How can a binder grip a surface where oily side chains sit among charged ones, and backbone groups need hydrogen-bond partners once water is displaced? That is the problem posed by the helix and strands at this site on a bacterial DUF5679 domain-containing protein. All structures and binding outcomes here are computed, not measured.

Target sequence: MTKFDKKAMQKFNQIPDDMKAKILSNVYCSNCKDTVKIVEFTATTDRDDLLLSGKCAKCSKKIARLIEERLKV

Starting nanobody (VHH): QVQLQESGGGLVQAGGSLRLSCAASGFTVSDYSMGWYRQAPGKEREFVAAISIKGRINYADSVKGRFTISRDNAKNTVYLQMNSLKPEDTAVYYCAAARYGSGRAFFYWGQGTQVTVSS

A model of the two together, with the target as the first chain:
């Protein structure tokens, strides 16, 4: 795991549990043509955004989810 | 620019009440799930209350019956009425806006407002 991947996972894990549950269960799978749970995922950063990359819990095809998280001052 | 500005925090005696406000700019509160979270020193930020886009309301067990979340769409503002306050309610309270659609998920946080409940 790269240094940036480790930091991205740390940022994801700081998201409150109720928010994490919704993020993980509302991922579109183009193969299933439905909203599914993402499993076996890793996190990376793209600028200030988090990208989760993993597998569809139903069909195991690769899926991803982008998260825009901003702290406001 | 998206901004959330909390206000209404302060020092209050146990048993007292406070009303927190969260004024939003740069987006419409009714398009987001709006919520309140709190963080005491040395603890993780925890869920307090939320109102969904469709108006469904949920509370943490620890505050149910004492706190009330509401939304005023005309003022683009969300409120947290906190009654029967206890010392364990002492925390920084954060307003949050979240959108969990099948595409990009969005999370915006305010700066927080301090609530201190003395015994």
């Amino acid at each position: 795991m790269t240094k940036f991947d480790k930091k991205a996972m740390q940022k994801f894990n700081q998201i409150p549990d109720d928010m994490k549950a919704k993020i993980l269960s509302n991922v579109y799978c183009s193969n299933c043509k439905d909203t599914v749970k993402i499993v076996e995922f890793t996190a990376t950063t793209d600028r200030d955004d988090l990208l989760l990359s993993g597998k569809c819990a139903k069909c195991s095809k690769k899926i991803a989810r982008l998260i825009e998280e901003r702290l406001k001052v | 620019q998206v901004q959330l500005q909390e206000s209404g925090g302060g020092l209050v005696q146990a048993g007292g009440s406070l009303r927190l406000s969260c004024a939003a700019s740069g987006f419409t509160v009714s398009d987001y799930s709006m919520g309140w979270y709190r963080q005491a020193p040395g603890k993780e930020r925890e869920f307090v209350a939320a109102i969904s886009i469709k108006g469904r309301i949920n509370y943490a067990d620890s505050v149910k019956g004492r706190f009330t979340i509401s939304r005023d769409n005309a003022k683009n503002t969300v409120y947290l009425q906190m009654n029967s306050l206890k010392p364990e309610d002492t925390a920084v309270y954060y307003c949050a806006a979240a959108r969990y659609g099948s595409g990009r998920a969005f999370f915006y946080w305010g700066q927080g407002t301090q609530v201190t409940v003395s015994s």

Numbering is sequential along each chain, not by an antibody scheme. The binder's CDR3 loop and framework W109 pair backbone to backbone with target residues from L66 to K72. Every replacement is made in the parent, the best binder so far, and target residues are labelled as such.

Binder G101 and G103 make backbone hydrogen bonds to target R65, while S102 only grazes the surface. What do G101T, S102P and G103D do?

Prediction: The set is computed to be favorable and becomes the parent. T101 keeps its bond, P102 rests against target Y28 and bonds to its backbone, and D103 pairs with the backbone of target L66. Binder R104 loses its salt bridge to target D49. A stiffer loop may explain the gain.

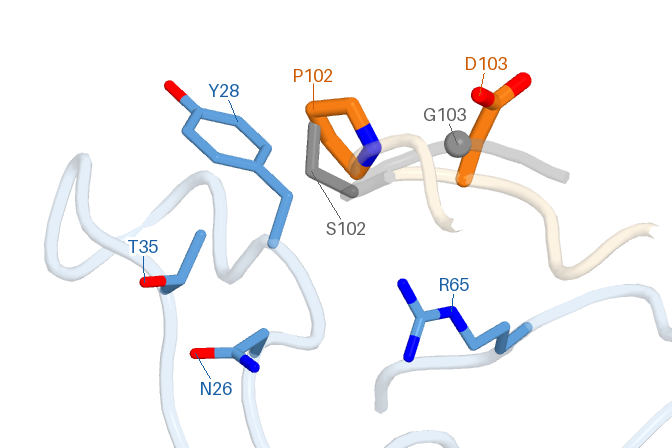
S102P and G103D near target N26, Y28, T35 and R65, with old side chains gray, new ones orange and target residues blue. Throughout, dashed lines are the polar contacts of just the one model drawn; some don't hold up in repeat predictions, and the text doesn't count them.

T101 bonds to target R65, and F107 lies against target M19, I23, I67 and E69. How do T101V and F107S fare?

Prediction: Predicted binding is greatly reduced, with no reliable pose. Serine is probably too small and polar for that largely hydrophobic patch.

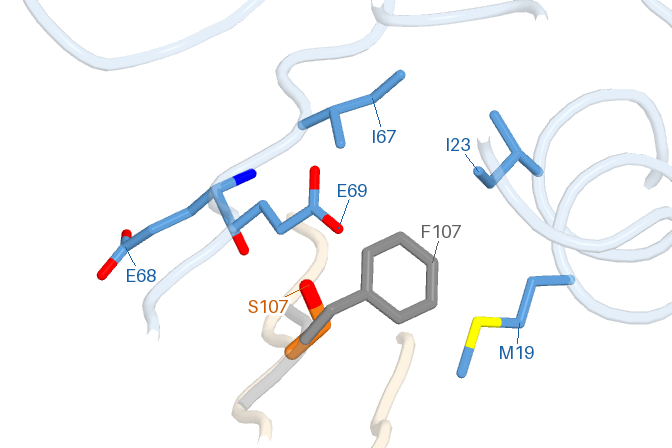
F107S overlaid on the parent's pose, near target M19, I23 and I67.

Y100 touches target K22, R104 forms a salt bridge with target E68, and F107 covers the hydrophobic patch. What follows from Y100W, R104I and F107Q?

Prediction: The variant is computed to be strongly unfavorable and cannot be placed confidently. Losing both a charge pair and nonpolar contact is a plausible cause.

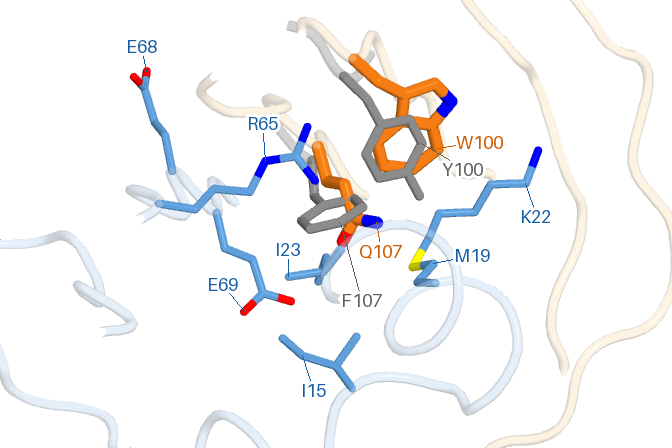
F107Q and Y100W overlaid on the parent's pose, near target M19, K22 and I23.

P102 meets target Y28, D103 bonds to target L66, and F107 reaches target M19. What about P102W, D103Y and F107E?

Prediction: Modelled binding falls sharply, leaving the pose uncertain. Burying glutamate is probably costly, and the new rings may crowd the loop.

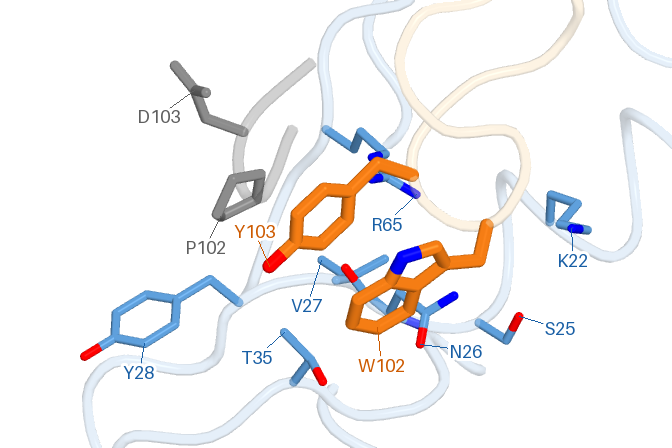
P102W and D103Y overlaid on the parent's pose, near target N26, Y28 and R65.

D103 and A105 pair with the target strand's backbone, while R104 contacts target L66 and E68. How do D103T, R104V and A105L compare?

Prediction: Predicted binding is much reduced, and no dependable complex emerges. Valine cannot keep the salt bridge, and leucine may be too bulky beside the strand.

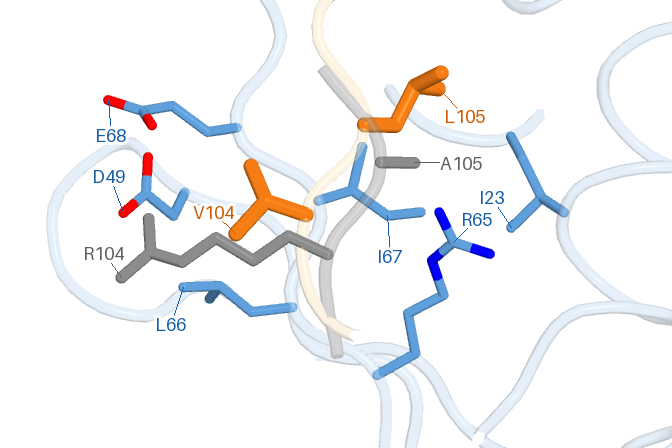
A105L and R104V near target L66, I67 and E68.

D103 bonds to target L66, R104 pairs with target E68, and F107 touches target I23. What happens with D103P, R104V and F107L?

Prediction: Together they are computed to be highly unfavorable, with the pose unresolved. Proline lacks a backbone NH and valine lacks charge, and either could matter.

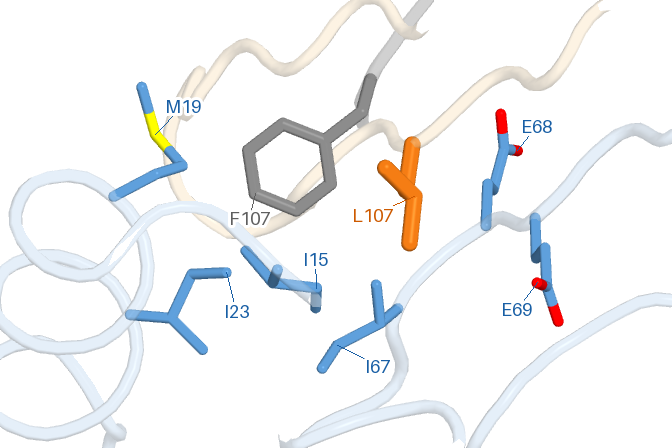
F107L near target M19, I23 and I67.

P102 rests on target Y28, A105 bonds to target L66 and E68, and F107 meets target I67. What do P102G, A105G and F107L bring?

Prediction: Expected binding drops steeply, without a trustworthy pose. The glycines may make the loop harder to order.

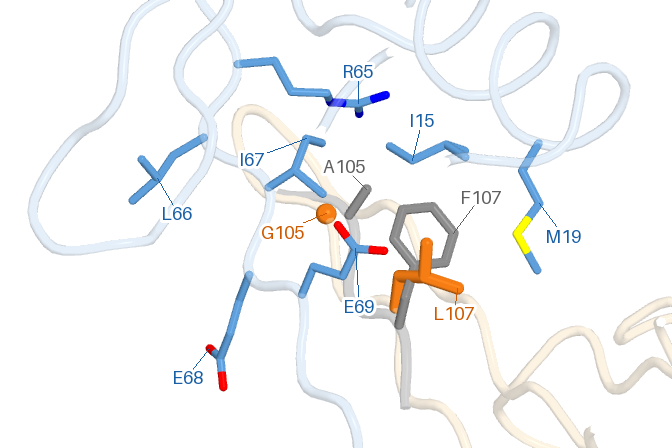
F107L and A105G near target M19, L66 and E68.

A98 has no steady target contact, whereas F107 touches target M19, I23, I67 and E69. How do A98W and F107L fare?

Prediction: Predicted binding is improved, and this variant becomes the parent. W98 reaches target M19, L107 contacts target I15, M19 and E69 while keeping its backbone bonds, and A105 settles against target I23 and I67. Added nonpolar contact seemingly outweighs the costs: D103 loses its backbone bond, F47 leaves target D18, and binder E44 nears the like-charged target D17. Leucine is thus acceptable at 107, at least alongside W98.

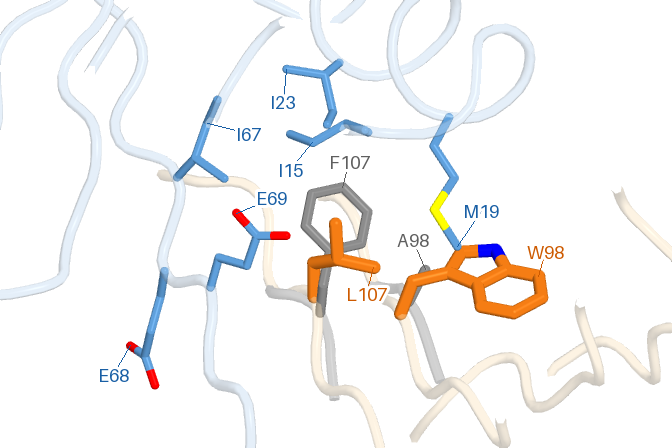
F107L and A98W near target I15, M19 and I23.

R104 pairs with target E68, A105 touches target I23 and I67, and Y108 contacts target E68 and R70. What about R104V, A105I and Y108S?

Prediction: The combination is computed to be very unfavorable, and its placement is uncertain. Crowding at 105 may compound the lost side-chain bonds to target E68.

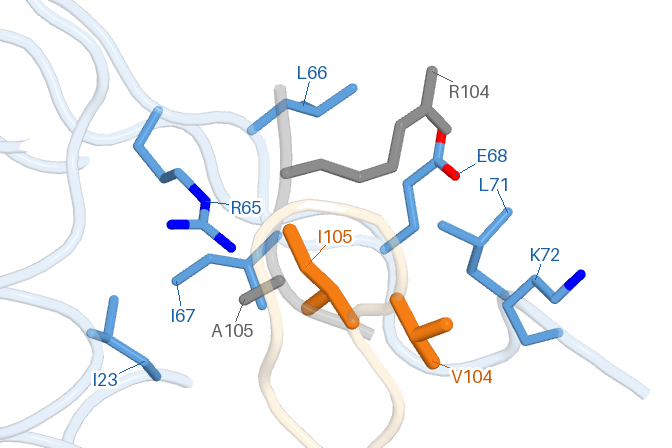
A105I and R104V near target I23, I67 and E68.

A105 sits against target I23 and I67, and L107 against target I15, M19 and E69. What do A105H and L107E do?

Prediction: Predicted binding is severely reduced, with no credible pose. Both put polar groups on nonpolar surface, and glutamate may also repel target E69.

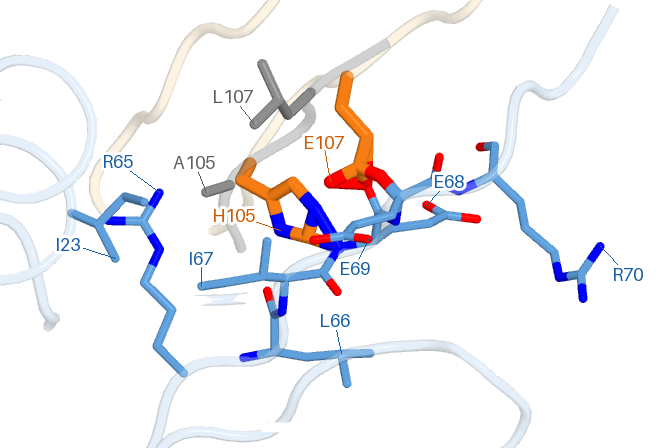
L107E and A105H near target I23, I67 and E69.

R104 bridges to target E68, and L107 touches target I15 and M19. What follows from R104M and L107F?

Prediction: The pair is computed to be strongly unfavorable and yields no settled complex. Earlier parents accommodate phenylalanine, which casts suspicion on the lost charge, though the ring might fit poorly alongside W98.

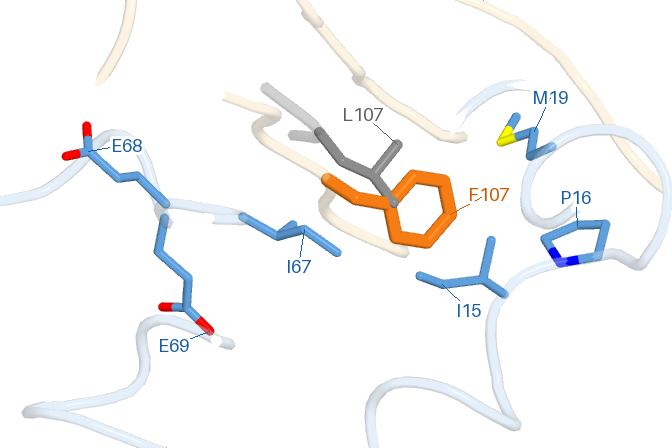
L107F near target I15, M19 and I67.

Y100 lies on target K22 and I23, and Y108 on target E68 and R70. How do Y100K and Y108N compare?

Prediction: Modelled binding is far weaker, and the pose is undetermined. Both rings are gone, and lysine may repel target K22.

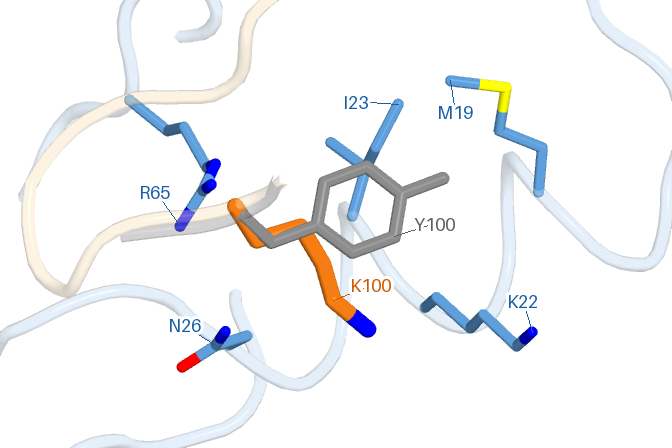
Y100K near target K22, I23 and R65.

W98 touches target M19, and Y100 touches target K22 and I23. What happens with W98F and Y100W?

Prediction: Predicted binding is essentially unchanged, so the parent stays. F98 contacts target M19, K22 and I23, while W100 contacts target K22 and N26. The rings appear to share out much the same surface differently.

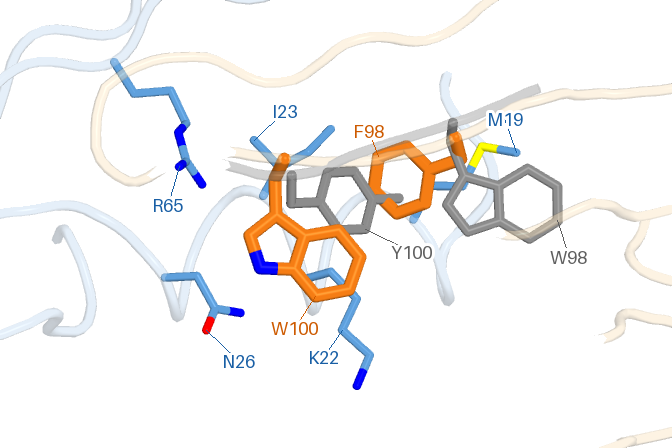
Y100W and W98F near target M19, K22, I23 and N26.

Y100 rests on target K22 and I23, and R104 meets target L66 and E68. What about Y100D and R104G?

Prediction: A large loss of binding is computed, with no reliable placement. Removing both ring contact and a salt bridge probably explains it.

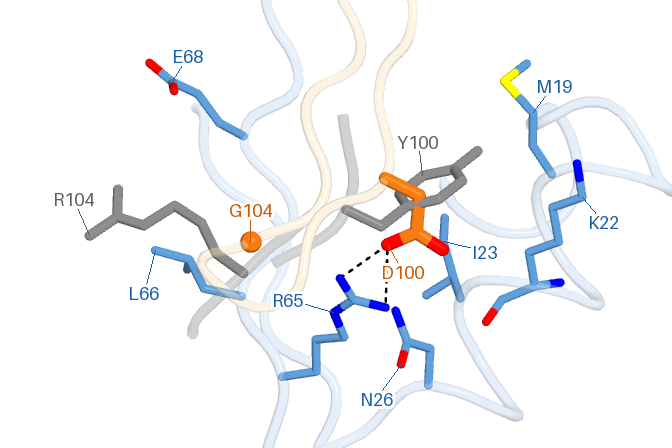
Y100D and R104G near target K22, I23 and E68.

R104 pairs with target E68, and L107 contacts target I15, M19 and E69. What do R104T and L107D bring?

Prediction: Predicted binding is greatly reduced, and the pose is doubtful. A more negative loop likely suits this acidic stretch of strand poorly, and aspartate offers little nonpolar surface.

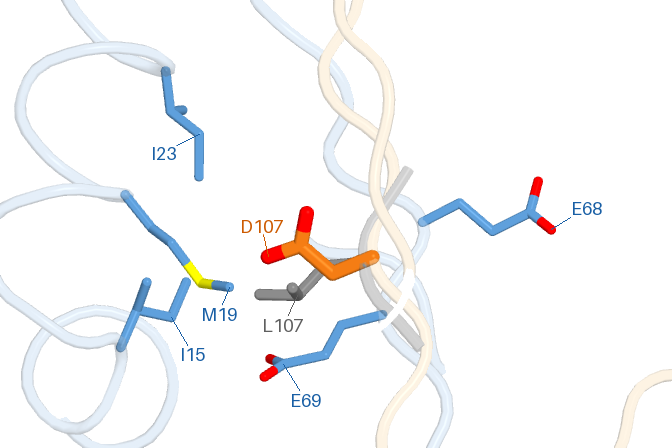
L107D overlaid on the parent's pose, near target I15, M19 and E69.

Y100 touches target K22 and I23, T101 bonds to target R65, and R104 bridges to target E68. How do Y100S, T101V and R104E fare?

Prediction: This variant is computed to be highly unfavorable, without a convincing pose. Charge reversal beside target E68 is a likely contributor, as is the missing ring.

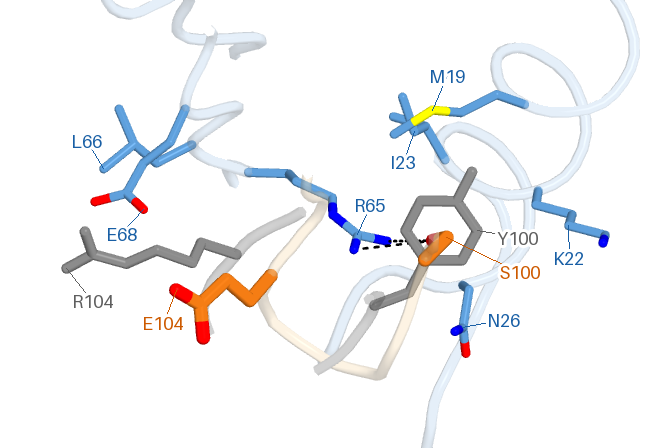
Y100S and R104E near target K22, I23 and E68.

Y100 contacts target K22 and I23, A105 contacts target I23 and I67, and F106 contacts target E68. What follows from Y100L, A105D and F106K?

Prediction: Predicted binding is much reduced. L100 keeps only target K22, K106 still touches target E68, and binder Y37 and W109 lose target M19. D105 gains a salt bridge to target R65, and R104 regains one to target D49. These may not repay the cost of holding aspartate against target I23 and I67.

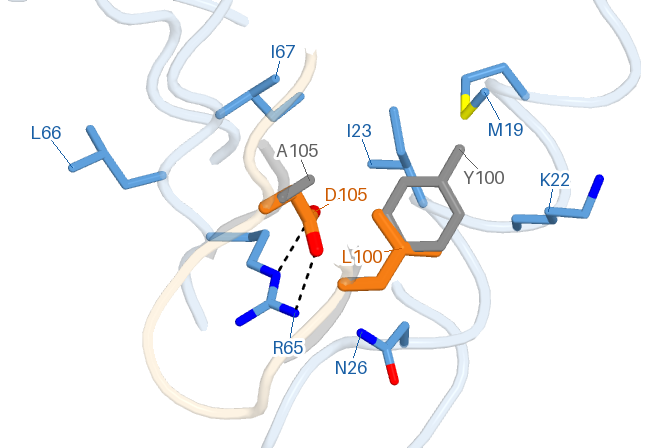
A105D and Y100L near target K22, I23, R65 and I67.

Y100 covers target K22 and I23, while L107 meets target I15, M19 and E69. What do Y100N and L107R do?

Prediction: Expected binding falls far below the parent's, with the complex unresolved. Polar replacements probably leave the hydrophobic patch poorly covered.

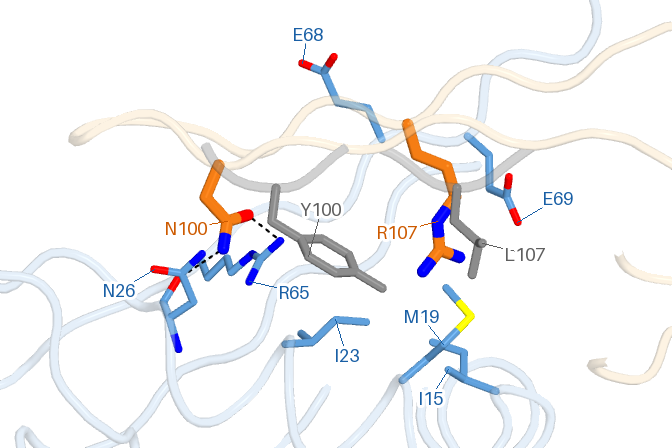
L107R and Y100N near target I15, M19 and I23.

K54, in CDR2, makes no steady target contact, and Y100 touches target K22 and I23. What about K54R and Y100F?

Prediction: The pair is computed to be favorable and is carried forward. F100 keeps both contacts and adds target N26, W98 reaches target K22, and R104 again bridges to target D49, although A105 loses target I23 and W109 loses target M19. R54 has no steady contact either, so removing the hydroxyl at 100 is the likelier cause, but no variant isolates it.

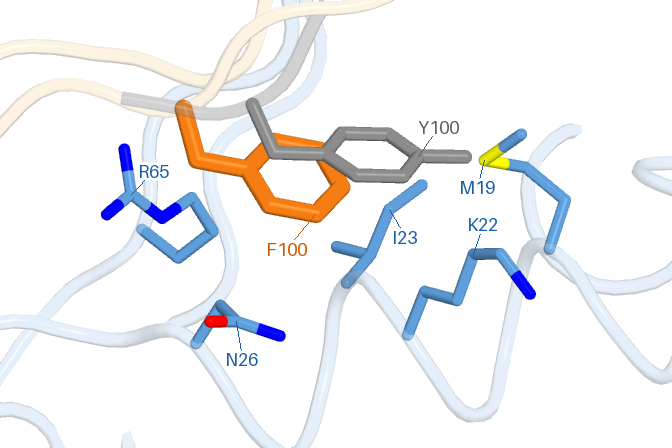
Y100F near target K22, I23 and N26.

This last variant is the best overall, with predicted binding greatly improved over the start and a confidently modelled interface. It carries K54R, A98W, Y100F, G101T, S102P, G103D and F107L.

Final sequence: QVQLQESGGGLVQAGGSLRLSCAASGFTVSDYSMGWYRQAPGKEREFVAAISIRGRINYADSVKGRFTISRDNAKNTVYLQMNSLKPEDTAVYYCAAWRFTPDRAFLYWGQGTQVTVSS

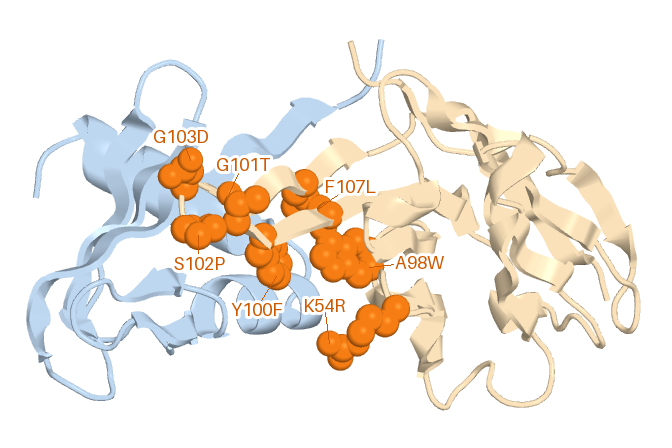
The final complex, with the target pale blue, the binder pale orange and side chains that differ from the start as orange spheres.

The predictions favor a binder that extends the target's strand through the backbones of A105, L107 and W109, while framework Y37, R45 and F47 cover the region of target P16 and D18. They favor aromatic rings at 98 and 100 against the target helix, a hydrophobic residue such as leucine at 107, and small, nonpolar alanine at 105. Arginine at 104 complements target D49 and E68, Y108 hydrogen-bonds to target E68, and the T101, P102, D103 segment suits the surface near target Y28 and R65.

They disfavor polar or charged residues at 107, nonaromatic ones at 100, and giving up R104 or A105. Every variant with such a replacement is computed to bind far more weakly, though each carries other replacements too, so these preferences are inferred from recurring patterns.